How can a small helical protein sit against a surface where positively charged arginines lie among phenylalanines and prolines? Charged groups are costly to remove from water without a partner, while nonpolar ones need a close fit. This is the problem posed by a site on RNA 2',3'-cyclic phosphodiesterase from Chloroflexota.

The target sequence is: MENKIRAFIAIELDAENKTTIESFATSVKSKAPSGLRWVKADLLHLTLKFLGAITPIQVEQTSRAISRVVTDFHPFTLQFAGTGAFPNWRNPRTLWMGINKNETLTSLFRQLDAELTLLGFLAEVKPFSPHLTLCRVSDHVDPRLVQPLQKDFDAFSTTPLLPWKVHEVIFFKSLIQPGGPIYTPISKHGLK

The starting binder, 64 residues with three helices, is: EERFTEDQAYGALHDYFEEKGVSEEEAAAIMMRGKRELFGLIRDPNNATLQDLDEAAEEFLRRR

This is the structural model for those sequences.
Amino acid sequence: MENKIRAFIAIELDAENKTTIESFATSVKSKAPSGLRWVKADLLHLTLKFLGAITPIQVEQTSRAISRVVTDFHPFTLQFAGTGAFPNWRNPRTLWMGINKNETLTSLFRQLDAELTLLGFLAEVKPFSPHLTLCRVSDHVDPRLVQPLQKDFDAFSTTPLLPWKVHEVIFFKSLIQPGGPIYTPISKHGLK
Amino acid sequence: EERFTEDQAYGALHDYFEEKGVSEEEAAAIMMRGKRELFGLIRDPNNATLQDLDEAAEEFLRRR
Repeated sequence: MENKIRAFIAIELDAENKTTIESFATSVKSKAPSGLRWVKADLLHLTLKFLGAITPIQVEQTSRAISRVVTDFHPFTLQFAGTGAFPNWRNPRTLWMGINKNETLTSLFRQLDAELTLLGFLAEVKPFSPHLTLCRVSDHVDPRLVQPLQKDFDAFSTTPLLPWKVHEVIFFKSLIQPGGPIYTPISKHGLK
Repeated sequence: EERFTEDQAYGALHDYFEEKGVSEEEAAAIMMRGKRELFGLIRDPNNATLQDLDEAAEEFLRRR
């Protein structure tokens, strides 16, 4: 790695919803098999763009690009919309919460991608599908032990959650470790 | 240098596919259906380095 770091751009979950989701995760953990890798509440986020391994020059360029993009945006809110499993509940590998379509979020995503493409990053070609990853399933876990959790996730999807208040975009450094990733803010970019 | 057990490598590879431009939905499908092929690209899956995992993910995607 020639002085490269792994990095991504994201919206961090607001404090009020972290408490609610953490309580849900805790209640499920008491029923779940070992080997589920839950995202810590302080690490819950919606990824806007994953950059991969980038140079120090790209870090600076990206931070400035994010600053330019956010000047066009005011704080906004997101609504949670259901729960699910990738690829499906028959063979669950990622357990998540959905986010309703939001035109401001989509615009932010598109403008950010456009600025990063001008910097030489690959343009996003897949549809933007915003979600909040809660948990990943380790290889050794029998899917039949995970499948019953669908009932808990379905029940949680009907729980009234507060609107997710978005006030900033965060540029994160990601460090992959055997015990899970560590995310460290490189820069934080407040919406106007 | 950090070393990964097979279970830790599985988790790390799941994370790596986002870096390679794969959606999280596609990454989950790969981890379900492509695991055997992917781990066959790692010299010692129970003692892999981060570089071993990165190279395996890259090679896996190139073959697709």

Every structure here is predicted, and every verdict on binding is computed from those models rather than measured. Each mutant is made from, and compared with, the working design, meaning the best binder sequence so far.

D15→R reverses a charge on helix 1, where the aspartate forms a salt bridge with target R136. The mutant is a poorer predicted binder. Its placement on the target is uncertain, but one arginine facing another probably turns attraction into repulsion.

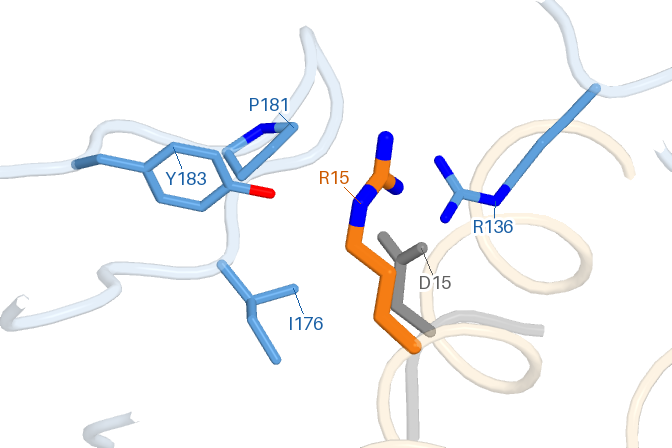
D15→R near target R136, I176 and P181, with the old side chain gray, the new one orange and target residues blue. Here and below, any dashes link polar atoms that lie close in one sampled model; some don't hold up in repeat predictions, and the text doesn't count them.

F4→L/A28→L alters two nonpolar contacts: F4, in the loop before helix 1, lies against target I176, Q177 and P178, and A28, on helix 2, against target F86, P87 and R93. The result is a far poorer predicted binder that cannot be reliably placed. Losing the ring, crowding the alanine's space, or both could be responsible.

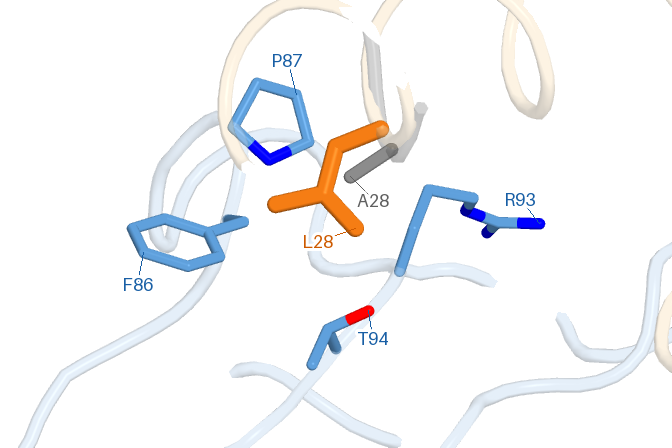
A28→L, overlaid on the earlier design's pose, with target F86, P87, R93 and T94.

M32→V shortens a helix 2 side chain that touches target P87, N91 and R93. This gives a better predicted binder, which becomes the working design. Valine keeps the same partners, so contacts alone do not explain the gain. A branched side chain may give up less freedom on binding than flexible methionine does.

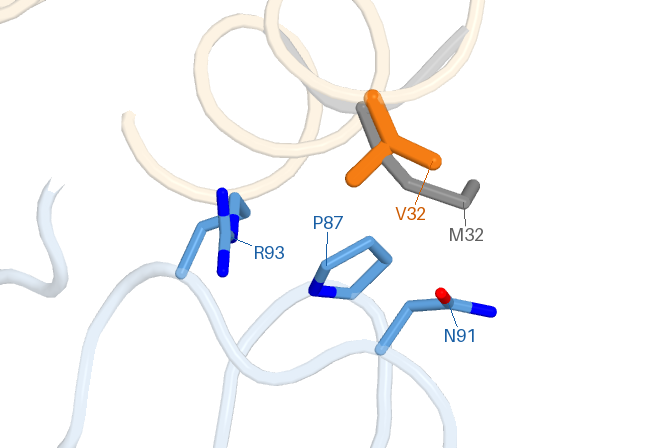
M32→V beside target P87, N91 and R93.

Further along helix 2, K35→L replaces a lysine that rests against target D139 and pairs with its charge. It makes a poorer predicted binder. Leucine still touches D139 but cannot form the salt bridge, the likely cost. Binder D7 and Y10 also lose hydrogen bonds to target H140 and R93, respectively.

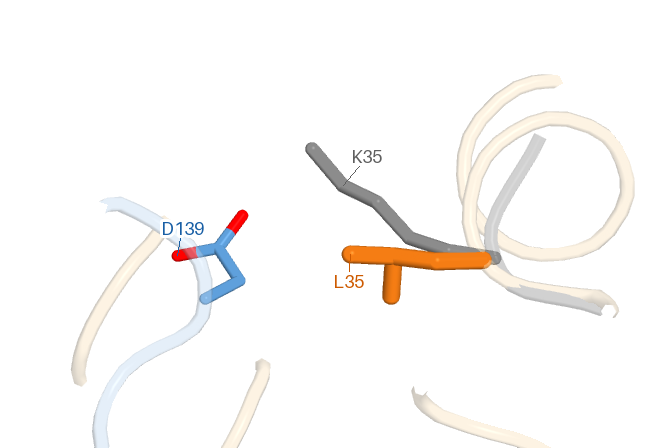
K35→L beside target D139.

On helix 1, E19→R changes a glutamate that forms a salt bridge with target R6, touches target F50 and hydrogen-bonds to target S174. A far poorer predicted binder results. Arginine retains only the F50 contact, probably because R6 repels it, and binder Y16 loses touch with target R6 and I176. A new bridge from binder D54 to R6 does not make up the difference.

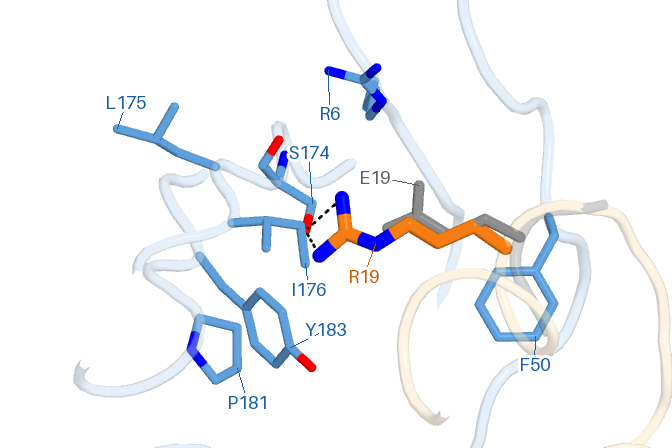
E19→R among target R6, F50, S174 and I176.

F4→Y/E25→N adds a hydroxyl to the ring lying on target I176, Q177 and P178, and shortens and neutralizes a helix 2 residue touching target F86. The mutant is a far poorer predicted binder, with no dependable bound arrangement. The hydroxyl may be hard to accommodate, but its effect cannot be separated from that of N25.

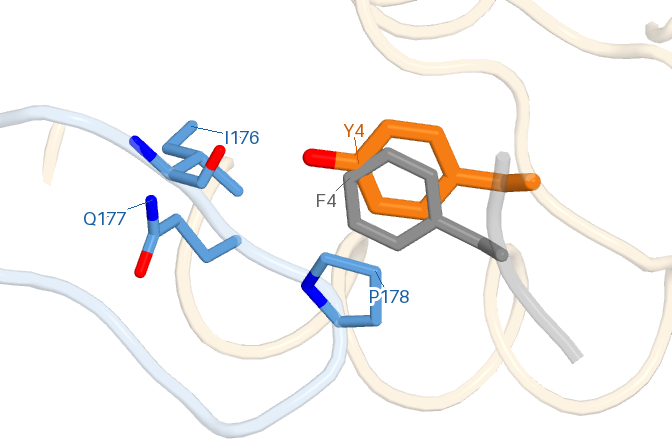
F4→Y with target I176, Q177 and P178.

Y16→I exchanges a helix 1 ring, in contact with target R6 and I176, for a smaller aliphatic group. This one is a better predicted binder and is carried forward. I16 only grazes I176, while binder D54 gains a salt bridge to R6 and binder E24 reaches target T94. The benefit may be indirect, with less bulk letting other residues settle against the target.

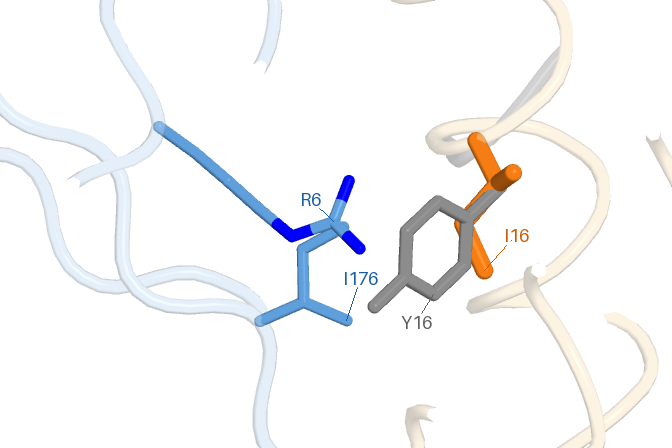
Y16→I near target R6 and I176.

In Q8→Y/G21→Q, the helix 1 glutamine starts out against target P178, and the loop glycine hydrogen-bonds through its backbone to target K126. The pair yields a poorer predicted binder. Y8 touches target P178 and G179, and Q21 meets target L122, but the K126 bond and binder D54's bridge to target R6 disappear. These losses may outweigh the added contacts, though neither replacement is tested alone.

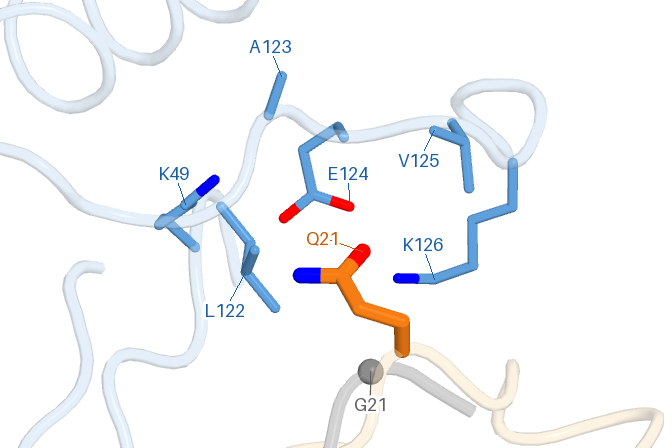
G21→Q beside target K49 and the stretch from L122 to K126.

E18→F puts a ring on helix 1 where glutamate touches target F50 and pairs with target R136. The mutant is a poorer predicted binder. F18 still meets F50, but the salt bridge goes, as does binder G21's bond to target K126. This suggests that position 18 needs a polar tip for R136.

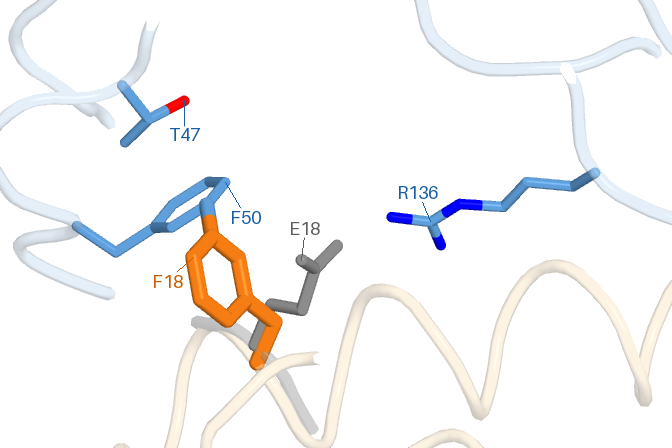
E18→F with target T47, F50 and R136.

Q8→E/V32→L adds a charge at the contact with target P178 and enlarges the side chain on target P87, N91 and R93. Predicted binding is about the same, and the working design stands. Both new residues keep their predecessors' partners, suggesting some tolerance at each position, unless opposing effects cancel.

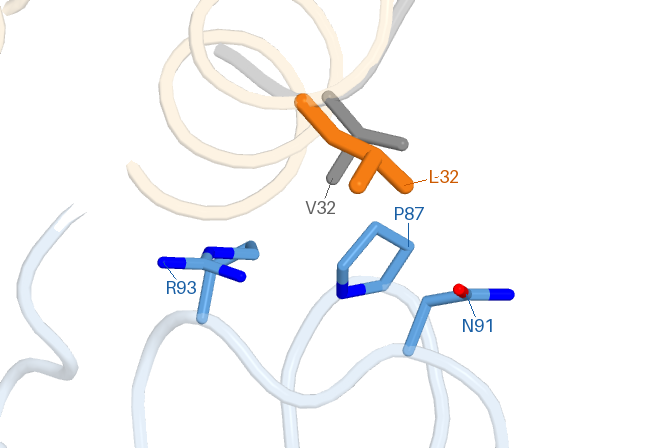
V32→L beside target P87, N91 and R93.

A12→M lengthens a helix 1 residue that scarcely reaches target I176. It gives a comparable predicted binder and is not adopted. Methionine lies across target I176, Q177 and P178, but binder F4 loses the first two and binder E2 loses P178. The new side chain seems to take over surface that was already covered.

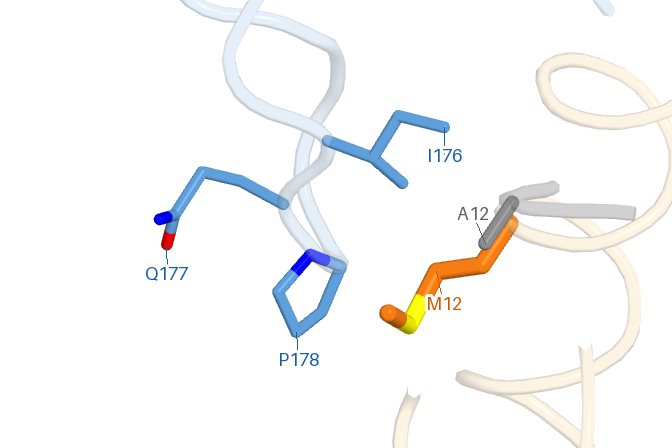
A12→M with target I176, Q177 and P178.

H14→K/E19→I changes two helix 1 residues, the histidine resting on target R136 and the glutamate that touches target F50 and pairs with target R6. Together they make a poorer predicted binder. I19 contacts target R6, F8, F50 and G52, with a backbone hydrogen bond to G52, but has no salt bridge. K14 hydrogen-bonds to target T94 while bringing positive charge close to R136. Either electrostatic change could outweigh the extra packing.

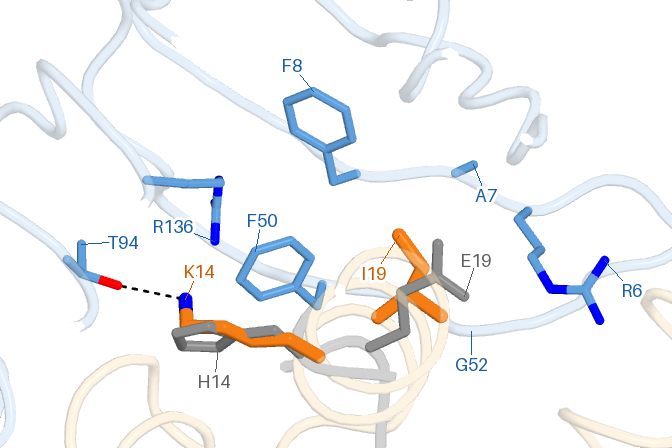
H14→K/E19→I among target R6, F8, F50, G52, T94 and R136.

E19→D/L50→E shortens the acid at target R6 and F50, and puts another on helix 3, where leucine touches target I176. As a predicted binder the mutant is essentially unchanged, so neither replacement is kept. Both acids bridge to R6, the old packing at both positions is lost, and binder I16 moves onto I176. Charge pairing and repacking may offset the loss.

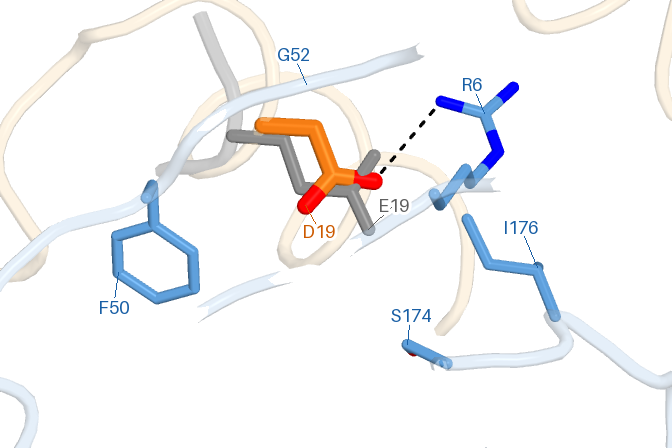
E19→D near target R6, F50 and S174.

F4→N places a small amide where the loop's ring covers target I176, Q177 and P178. This alone produces a far poorer predicted binder. Asparagine makes no persistent contact with the target, which suggests that the broad nonpolar face of phenylalanine anchors this loop.

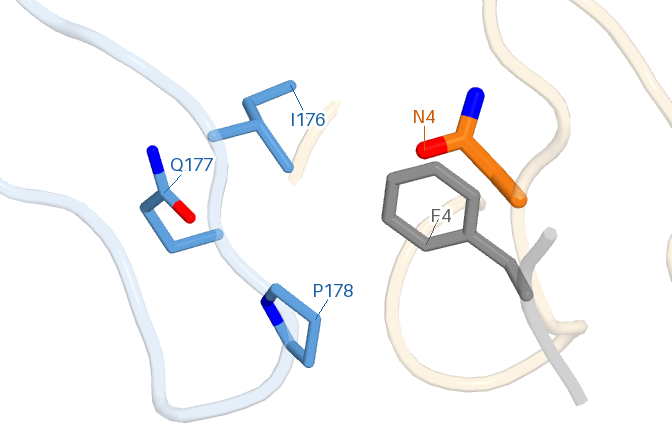
F4→N with target I176, Q177 and P178.

E18→Q/E26→Y removes two charges: E18 touches target F50 and pairs with target R136, while E26, on helix 2, pairs with target K126. The mutant is a better predicted binder and becomes the working design. Q18 keeps F50 and hydrogen-bonds to R136, as phenylalanine cannot, while Y26 has no lasting target contact. Elsewhere, binder D7 gains a bridge to target R37, binder H14 takes over Y10's hydrogen bond to target R93, and binder E24 loses its bonds to target H131 and T133. A neutral polar partner apparently suffices at position 18, but the gain cannot be assigned to either replacement.

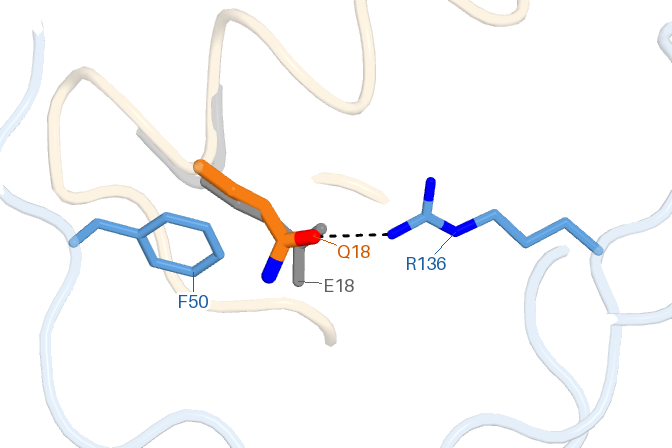
E18→Q beside target F50 and R136.

M31→R/L50→A replaces a helix 2 methionine lying on target R93 and trims the helix 3 leucine on target I176. The outcome is a far poorer predicted binder. Neither new residue holds a target contact, and R93 also loses its packing with binder Y10 and its hydrogen bond to binder H14. Since L50 is dispensable in E19→D/L50→E, repulsion between the arginines is a plausible cause, although alanine may contribute.

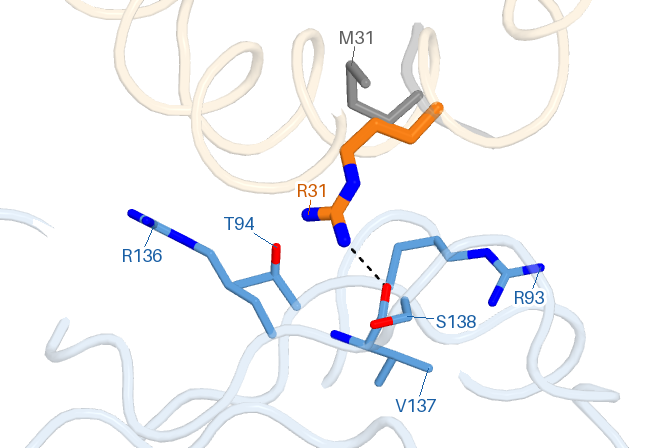
M31→R near target R93, T94 and R136.

The best design overall carries Y16→I/E18→Q/E26→Y/M32→V. It is a far better predicted binder than the start, and its interface is modelled with confidence.

Its sequence is: EERFTEDQAYGALHDIFQEKGVSEEYAAAIMVRGKRELFGLIRDPNNATLQDLDEAAEEFLRRR

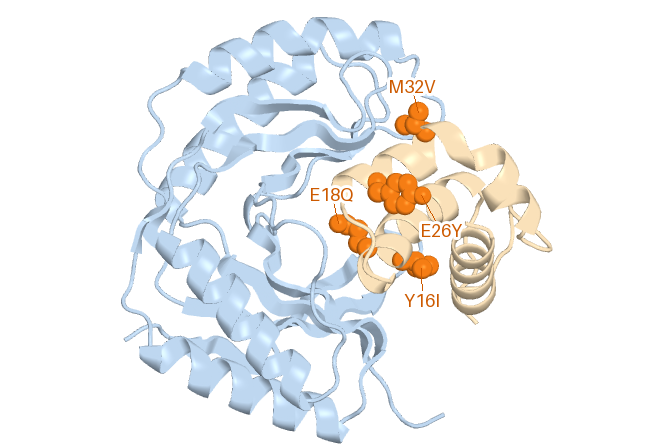
The final complex, with the target pale blue, the binder pale orange and the side chains of Y16→I/E18→Q/E26→Y/M32→V as orange spheres.

For this target, the predictions favor a binder that gives charged groups suitable partners: aspartate at 15 and a polar residue such as glutamine at 18 for target R136, an acid at 19 for target R6, and lysine at 35 for target D139. For packing, they favor phenylalanine at 4 against target I176 to P178, a branched aliphatic residue at 32 against target P87 and N91, and isoleucine over tyrosine at 16. Keeping H14, A28 and M31 near target R93 also looks prudent, although that evidence comes only from paired replacements. The predictions argue against placing positive charge beside the target's arginines, trading a salt bridge for a purely nonpolar contact at 18 or 35, and giving up the ring at position 4.